# A Minibinder for Ribosomal Protein bL12

A lone tryptophan, set among leucines, isoleucines and lysines, marked the largely helical binding site on the large ribosomal subunit protein bL12 of Thermus thermophilus.

Target sequence: ALDIERIKEELSQATVLELKQLIDALKEAWGVTAAAPVAVAAAPAAGAAAAPAEEKTEFDVILKEAGAKKLEVIKELRAITGLGLKEAKDLAEKGGPVKEGVSKQEAEEIKKKLEAVGAVVELK

Starting minibinder, 89 residues: SWRLRREVESEVRDFREIMREIMREVGDSEEDRRIKQIMGALSDVIVDRLYRAARRGDRRLVDELYGASDQLLDLGFALMEKARAARNQ

The two are predicted to dock like this:
């Protein structure tokens, strides 16, 4: 049987680097090693013609960066999007669309909530 | 400092909440319970160190410990994903 208190005592003596190394070793031991991020081949860029600006009625809220408070961003993303924990964590780490096709008012409200916890957000 | 301690308290609360939700999905086999015990021990050690570093005002160590908690969270999410995949097969 595991002696959890002895394990905690030994872990308390480890450096942060050693703790990170142990966590990586556990990923391998438990068979959950994440694949390296797949480089997404960019689609060939199509030439874009400049279009006359039109007043937008729908906006996309794009997470550019989660910032220093990643866990709070994950919590907010779950509340805003209804995503599961994994999906919200992936979005926080990789960035991407949070909401698409929403009103300006809703987009600004979401942006403000995420910026309040340190995220970098763009409206398109 | 007082601001750092409040920050760490908020971060720890969210970390614990998210980890608790993750561990609920890992399962309840003997192996799963052992995994949860180890994850709990790692969480407890990291959290204790976060509070100690925050009391000393040691921002650099707090940031390093956030890195460790982030990696532990990644491991938790991976375990949850594996458990979900097994249930959906």
């Amino acid at each position: 049987a595991l002696d959890i208190e002895r394990i905690k005592e030994e872990l308390s003596q480890a450096t942060v680097l050693e703790l990170k190394q142990l966590i990586d070793a556990l990923k391998e031991a438990w068979g959950v090693t994440a694949a390296a991020p797949v480089a997404v081949a960019a689609a060939p860029a199509a030439g874009a013609a400049a279009a006359p600006a039109e007043e937008k009625t729908e906006f996309d809220v794009i997470l550019k960066e989660a910032g220093a408070k990643k866990l709070e961003v994950i919590k907010e993303l779950r509340a805003i999007t209804g995503l599961g924990l994994k999906e919200a964590k992936d979005l926080a780490e990789k960035g991407g669309p949070v909401k698409e096709g929403v009103s300006k008012q809703e987009a600004e409200e979401i942006k403000k909530k995420l910026e309040a916890v340190g995220a970098v957000v763009e409206l398109k | 400092s007082w601001r750092l301690r409040r920050e760490v308290e908020s971060e720890v609360r969210d970390f614990r909440e998210i980890m608790r939700e993750i561990m609920r999905e890992v399962g309840d086999s003997e192996e799963d319970r052992r995994i949860k015990q180890i994850m709990g021990a790692l969480s407890d050690v990291i959290v204790d160190r976060l509070y100690r570093a925050a009391r000393r005002g040691d921002r650099r160590l707090v940031d390093e410990l956030y890195g460790a908690s982030d990696q532990l969270l990644d491991l938790g999410f991976a375990l949850m994903e594996k458990a979900r995949a097994a249930r959906n097969q």

Every structure and every effect on binding described here came from computation rather than experiment.

At the start, binder helices 2 and 3 lay against the target's N-terminal region, from Leu2 through Trp30 to Val32, while helix 1 touched target Leu71 in the C-terminal region. Each candidate was made by mutating the best binder so far, called the parent sequence, and was judged against it.

## The N-terminal helices and the Leu71 patch

The first candidate was E11Q+R49M+L72F. Binder Glu11 had no steady contact, Arg49 hydrogen-bonded to the target backbone at Leu11, Ser12 and Ala14, and binder Leu72 rested on target Ile23. The set was predicted to be tolerated, without gain, and was not kept. Met49 gave up the hydrogen bonds but lay against target Ser12 and Leu19, and new helix 1 contacts may have offset the loss.

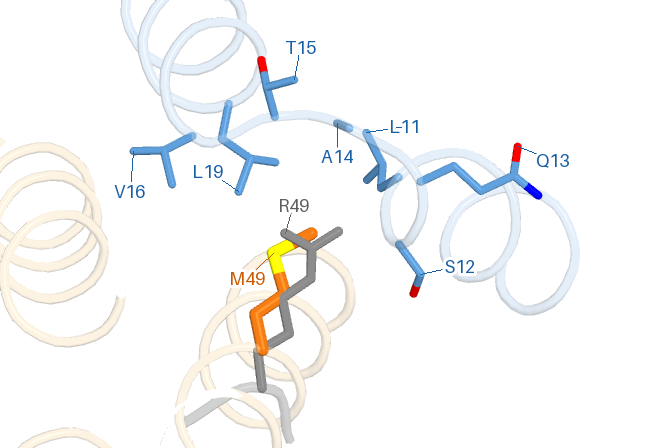
R49M near target Leu11, Ser12, Ala14 and Leu19, with the old side chain gray, the new one orange and target residues blue. Each close-up shows one of several predicted models, with close polar atoms joined by dashes; the discussion ignores those that don't recur across predictions.

S10R+E11M+L75S+L79V changed two unengaged binder residues, together with Leu75, which touched target Ile23, Lys27 and Trp30, and Leu79, which touched target Trp30 and Val32. It was predicted to diminish binding. Val79 kept both partners and Met11 reached target Leu71, but Ser75 retained only Lys27. A small polar side chain probably covered this hydrophobic surface poorly.

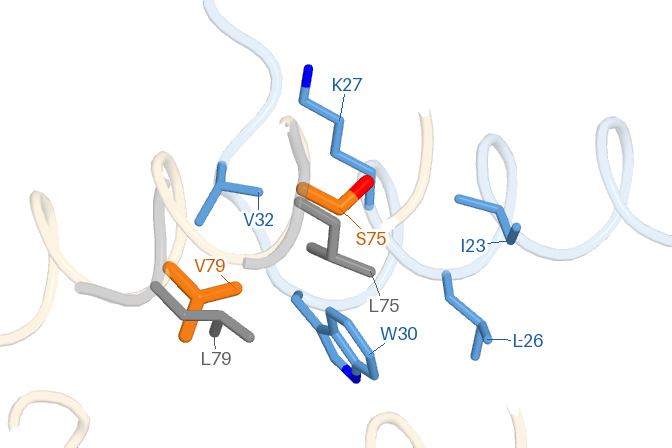
L75S+L79V beside target Ile23, Lys27, Trp30 and Val32.

Next came I18F+L42I+Q71A. Binder Ile18 had touched target Leu71, and Leu42 target Leu11. Binder Gln71 had lain against target Lys20 and Ile23, hydrogen-bonding to Asp24 and the Lys20 backbone. Predicted binding hardly changed. Phe18 added target Ile74, Leu85 and Lys89, Ile42 switched to target Leu22, and Ala71 kept only Ile23, so gains and losses may have balanced.

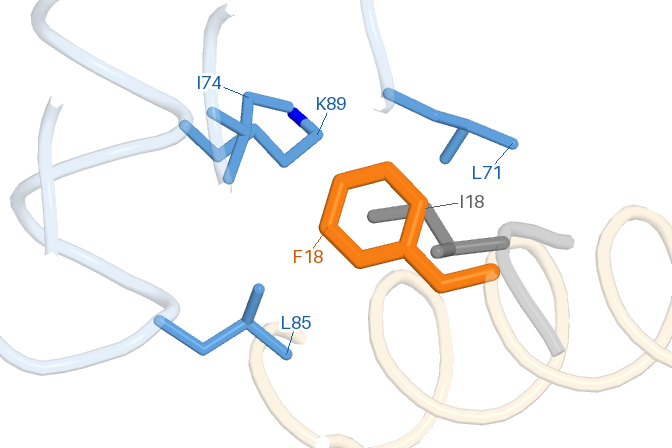
I18F among target Leu71, Ile74, Leu85 and Lys89.

I18F was then tried alone, replacing the isoleucine that touched only target Leu71. It was predicted to be tolerated, and the parent sequence stood. The ring spanned target Leu71, Ile74 and Leu85, but wider coverage was apparently not enough by itself.

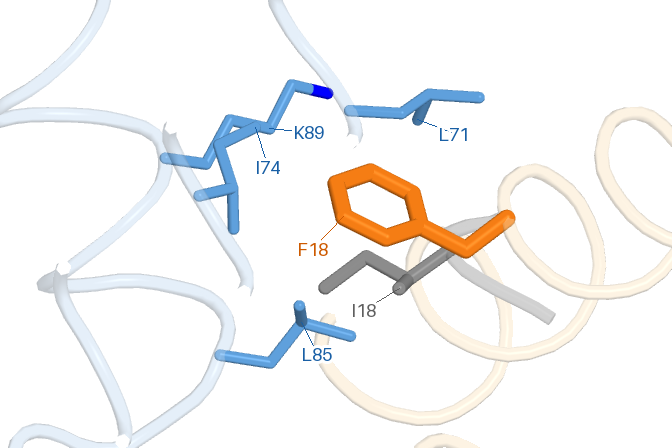
The single mutation I18F with target Leu71, Ile74 and Leu85.

## Around Trp30 and Leu85

In I35W+M39F+D44W+F77E, binder Ile35 and Met39 had both touched target Trp30, Asp44 had formed a salt bridge with target Lys8, and Phe77 had lacked a steady partner. The combination was predicted to be severely damaging. Glu77 paired with target Arg78, but the Lys8 bridge vanished, and binder positions 39, 75 and 79 all lost Trp30. The larger rings may have crowded the tryptophan out of place.

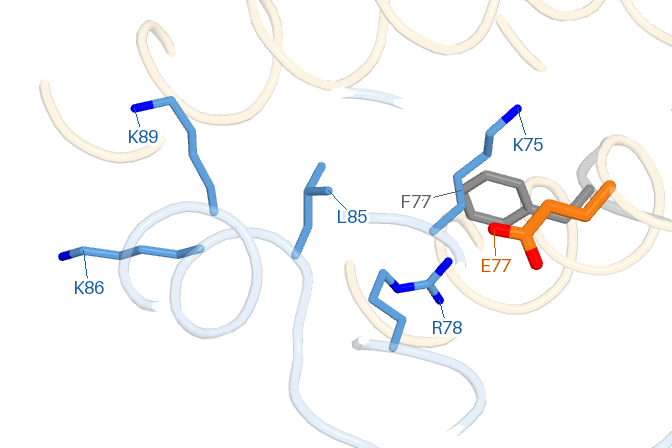
F77E near target Lys75 and Arg78.

D70W+L79W+K82Y replaced the binder's unengaged Asp70, along with Leu79 and Lys82, both in contact with target Trp30 and Val32. This candidate was predicted to diminish binding. Although Trp70 found target Lys70, Leu71, Ile74 and Glu93, binder Trp79 only grazed Val32, and Tyr82 lacked the lysine's hydrogen bond to the Trp30 backbone. Those losses plausibly outweighed the new patch.

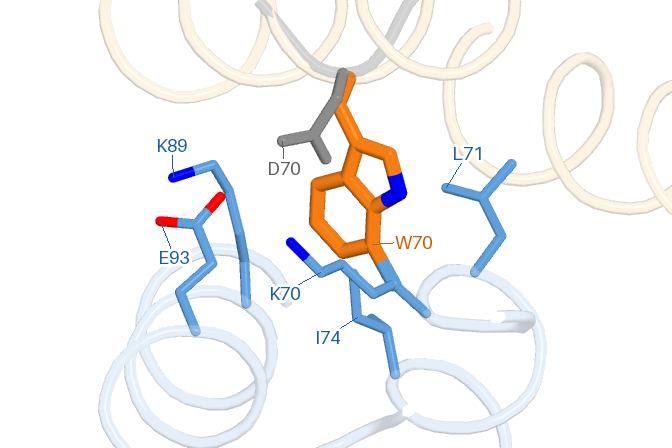
D70W with target Lys70, Leu71, Ile74 and Glu93.

E11T+I18F+E31R+R49K altered two binder glutamates without steady contacts, the isoleucine on target Leu71, and the arginine that held the target backbone around Ser12. It was predicted to boost binding greatly and became the parent sequence.

Thr11 settled against target Leu85 and Lys86, while Phe18 covered target Leu71, Ile74, Lys75 and Leu85. Binder Glu7, Ser10 and Glu17 also gained partners. Lys49 kept backbone hydrogen bonds to target Ser12 and Ala14 and added Leu19, whereas Arg31 merely brushed the target. A better-seated helix 1 was a likely explanation, but no single mutation could take the credit, and I18F alone had made little difference.

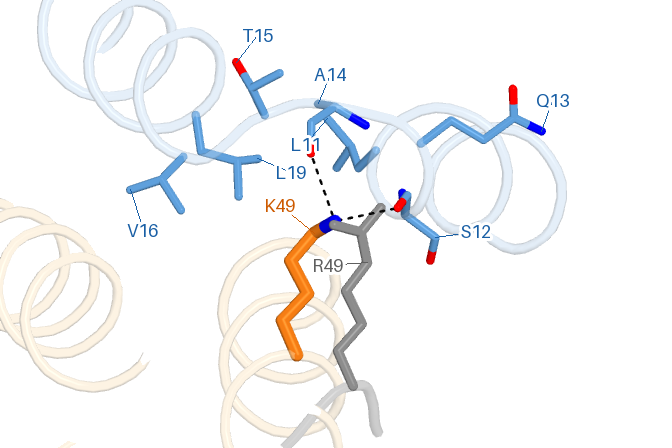
R49K beside target Ser12, Ala14 and Leu19.

## The polar rim and the Leu22 surface

E21Q+I22L+Q37R+Q71A followed. Binder Glu21 had bridged to target Lys75 while lying near the like-charged Glu72. Binder Ile22 had no steady partner, Gln37 touched target Ile4, and Gln71 bonded to target Lys20 and Asp24. The mutations were predicted to leave binding about the same. Arg37 still met Ile4, Gln21 barely reached the target, and Ala71 held only target Ile23. Neutralizing Glu21 may have removed attraction and repulsion together.

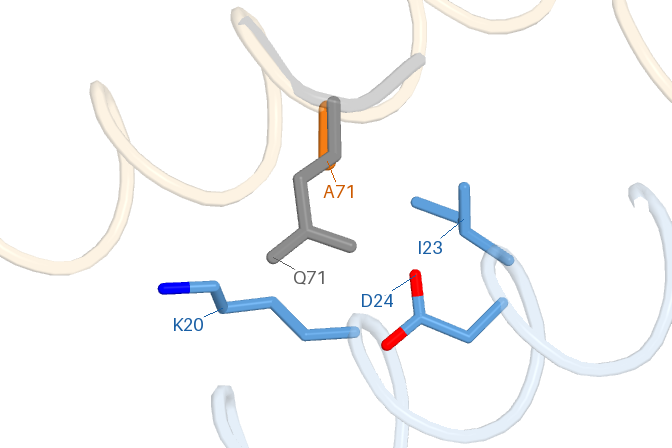
Q71A opposite target Lys20, Ile23 and Asp24.

T11R+K49Q+Y51L+Q71M took binder Thr11 from target Leu85 and Lys86, and also replaced the hydrogen-bonding Lys49 and Gln71 and the unengaged Tyr51. Binding was predicted to diminish sharply. Arg11 turned to target Leu71 and Glu72, and binder Ser10 and Asp14 lost their polar links to target Lys89. Gln49 bonded only to target Ser12, and Met71 made no hydrogen bonds. Disturbance of helix 1 and a looser hold at position 49 could both have contributed.

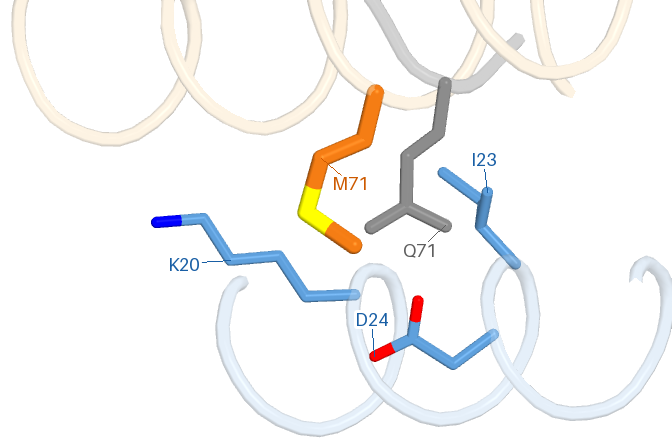
Q71M opposite target Lys20, Ile23 and Asp24.

The single mutation L42I changed the leucine that lay on target Leu11. It was predicted to be tolerated but was not retained. Ile42 touched target Leu22 instead, apparently an even trade of hydrophobic contacts.

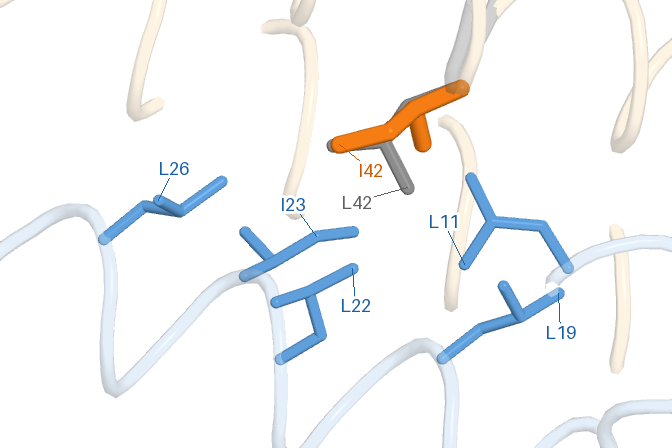
L42I among target Leu11, Leu19, Leu22 and Ile23.

E17M replaced a binder glutamate resting against target Leu71. Little change in binding was predicted. Methionine made the same contact, suggesting that the carbon portion of either side chain sufficed.

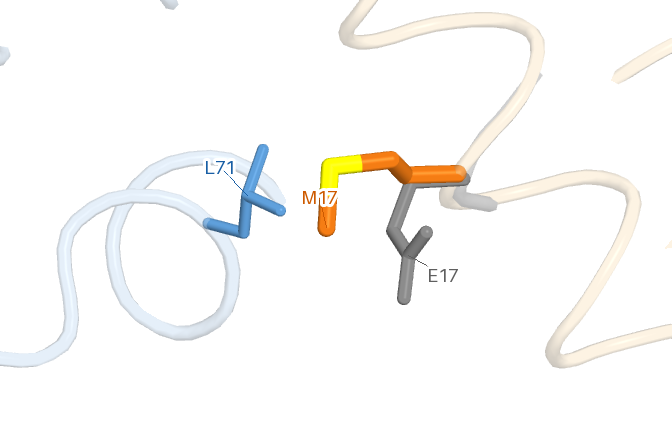
E17M beside target Leu71.

In S10E+L42I+K49M, binder Ser10 had hydrogen-bonded to target Lys89, Leu42 had touched target Leu11, and Lys49 had bonded to the target backbone. This set was predicted to be highly damaging. Glu10 found no steady partner, Ile42 moved to target Leu22, and Met49 kept its packing without the hydrogen bonds. Since L42I alone was tolerated, the lost polar contacts were the likelier cause. Methionine at 49 had also been tolerated in the first candidate, however, so its share was uncertain.

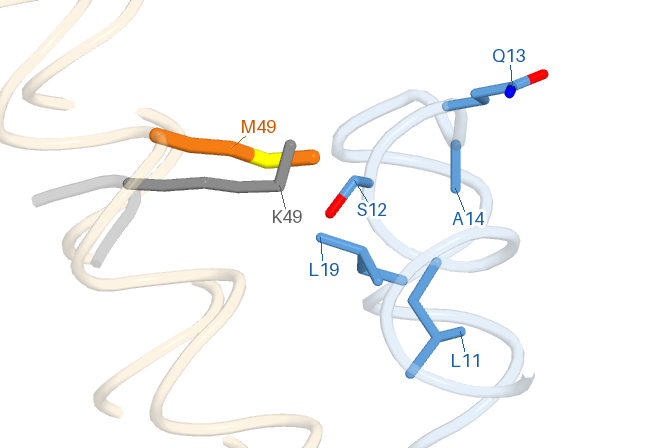
K49M near target Ser12, Ala14 and Leu19.

T11V+D28G+Q37M+L72N involved binder Thr11 on target Leu85 and Lys86, the unengaged loop residue Asp28, Gln37 on target Ile4, and Leu72 on target Ile23. The predicted effect was neutral. Val11 preserved both contacts, Met37 added target Leu2, and Asn72 scarcely reached Ile23. Valine resembles threonine in shape, so shape may have mattered more than the hydroxyl at position 11.

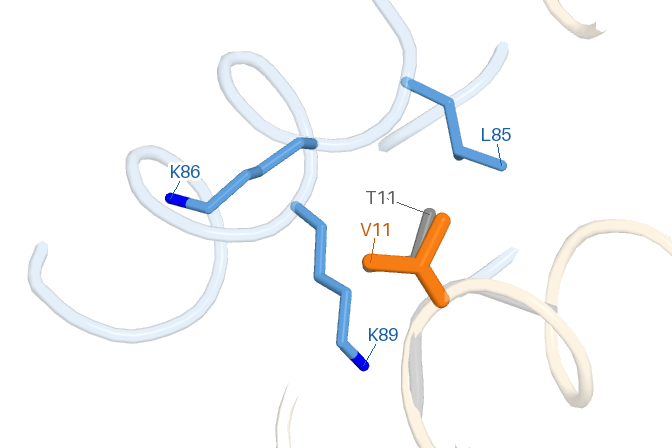
T11V with target Leu85, Lys86 and Lys89.

Q71D put an acid in place of the glutamine that bonded to target Lys20 and Asp24. It too was predicted to be tolerated, leaving the parent sequence unchanged. Asp71 formed a salt bridge with Lys20 but sat close to Asp24, and the two effects perhaps cancelled.

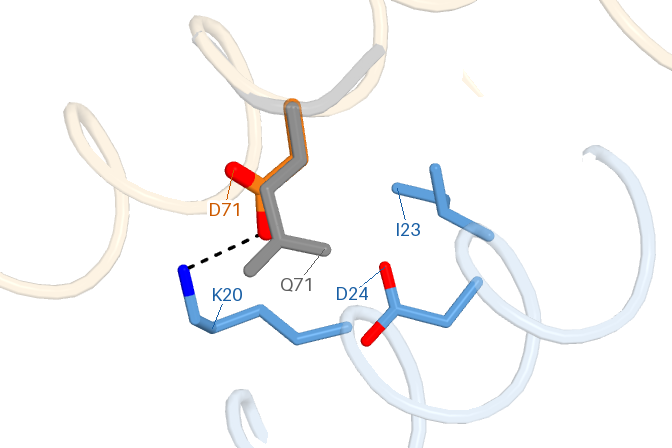
Q71D near target Lys20, Ile23 and Asp24.

## Leu2, Ile4 and the helical faces beyond

R33E+Q37E+L42I changed binder Arg33, which had no steady contact, Gln37 on target Ile4, and Leu42 on target Leu11. The candidate was predicted to be advantageous and became the parent sequence. Glu33 remained unengaged, Glu37 stayed on Ile4, and Ile42 met target Leu22 and Ile23. These contacts did not readily explain the gain. Added negative charge may have suited the target's nearby basic residues, although no new salt bridge appeared.

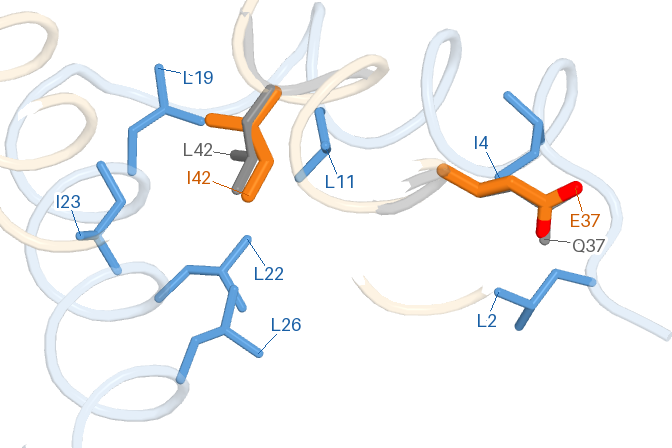
Q37E+L42I with target Ile4, Leu11, Leu22 and Ile23.

Q71A, now alone, shortened the glutamine that contacted target Lys20, Ile23 and Asp24. Binding was predicted to stay about level, and the mutation was not kept. Alanine retained only Ile23, implying that the glutamine's hydrogen bonds added little, as is common where water can compete.

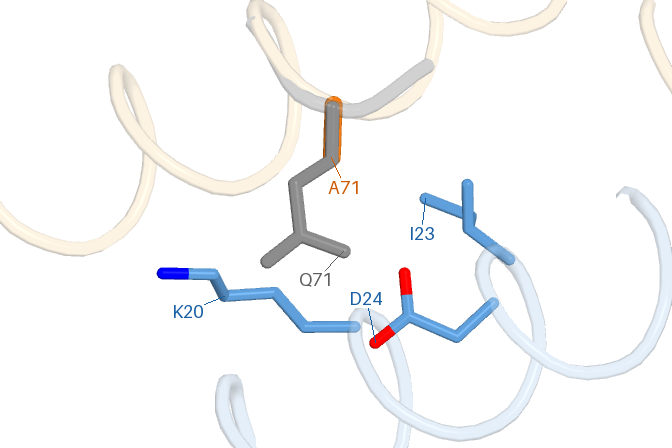
The single mutation Q71A with target Lys20, Ile23 and Asp24.

R34E reversed the charge of a binder residue that leaned on target Leu2. It was predicted to boost binding slightly and was carried forward. Glu34 hardly touched Leu2, so packing did not account for the result; a longer-range charge effect was possible.

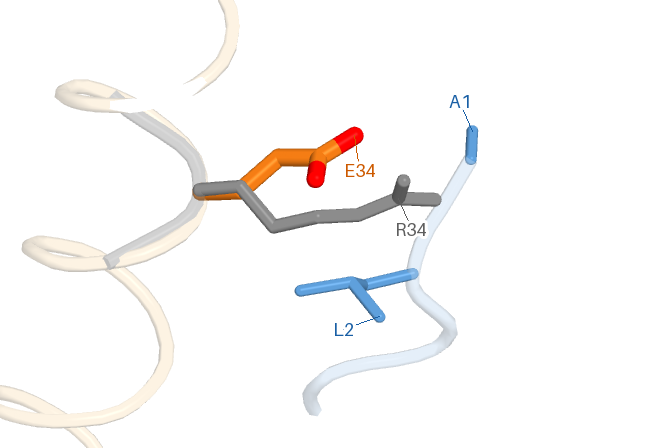
R34E beside target Ala1 and Leu2.

A41W+I42W+E64L+L75Y replaced binder Ala41, Ile42 and Glu64, which touched target Lys8, Leu22 and Val16 respectively, and Leu75, which lay on target Ile23, Lys27 and Trp30. It was predicted to diminish binding greatly. The binder shifted on the target: Tyr75 now met target Thr15, Glu18 and Leu19, Leu64 met target Glu28 and Ala29, and binder Ile35 lost Trp30. The original arrangement probably had no room for three added rings.

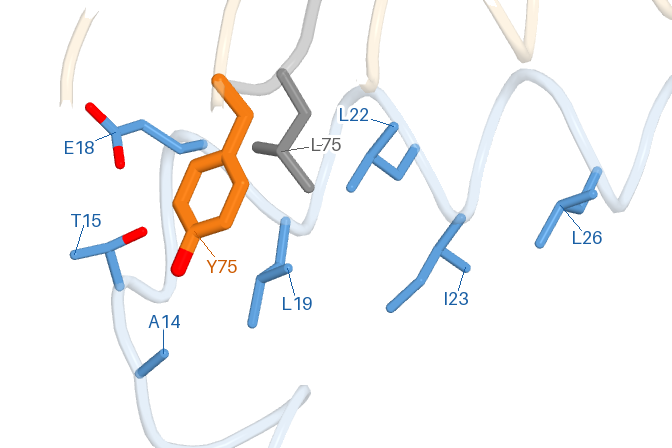
L75Y with target Thr15, Glu18, Leu19 and Ile23.

In D14L+I38M+V45H+F77Q, binder Asp14 had touched target Leu71 and Leu85 and formed a salt bridge with Lys89. Ile38 had met target Leu2 and Trp30, Val45 target Lys8 and Leu11, and Phe77 target Lys75. The set was predicted to be strongly damaging. Met38 kept Trp30 and His45 bonded to the Leu11 backbone, but Leu14 could not form the salt bridge and Gln77 had no steady partner. Binder Thr11 and Glu17 also lost contacts, so a loosened helix 1 may have been partly responsible.

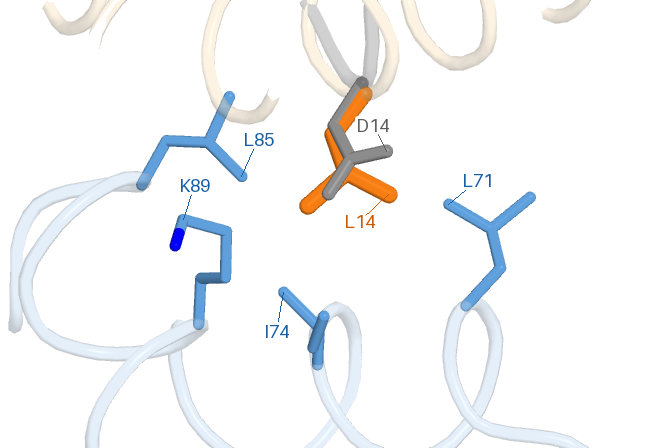
D14L among target Leu71, Ile74, Leu85 and Lys89.

## The interface as a whole

The best design carried E11T+I18F+E31R+R33E+R34E+Q37E+L42I+R49K and was predicted to bind far better than the start, with a confidently modelled interface.

Final sequence: SWRLRREVESTVRDFREFMREIMREVGDSERDEEIKEIMGAISDVIVDKLYRAARRGDRRLVDELYGASDQLLDLGFALMEKARAARNQ

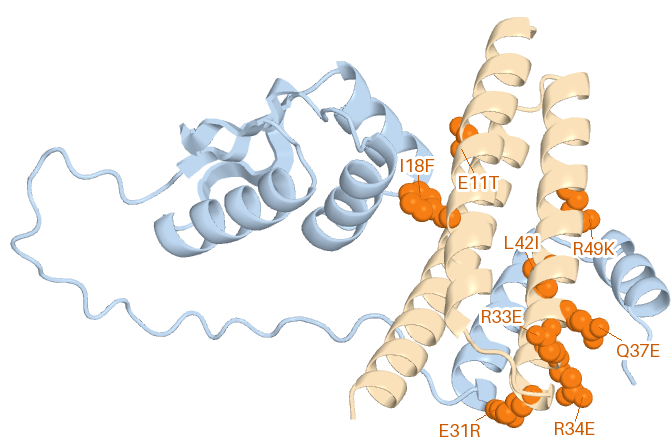
The final complex, with the target pale blue, the binder pale orange and side chains that differ from the start as orange spheres.

The predictions favored a binder that engaged both regions of the target. Around target Trp30, they favored aliphatic side chains or methionine at binder positions 35, 38, 39, 75 and 79, with Lys82 bonding to the target backbone. Along helix 2, they favored modest hydrophobic residues at 41, 42 and 45, an acid at 44 facing target Lys8, and a lysine at 49 donating hydrogen bonds to the target backbone. Acids at binder positions 33, 34 and 37 accompanied further gains, though only R34E was tested alone.

On the target's Leu71 and Leu85 patch, the favored binder placed a small branched residue at 11 and phenylalanine at 18, with Ser10 and Asp14 holding target Lys89. Binder positions 17 and 71 tolerated substitution. The features to avoid, all inferred from combined mutations, were bulky aromatics against the target's N-terminal region, a small polar residue at binder position 75, and loss of the polar links to target Lys89.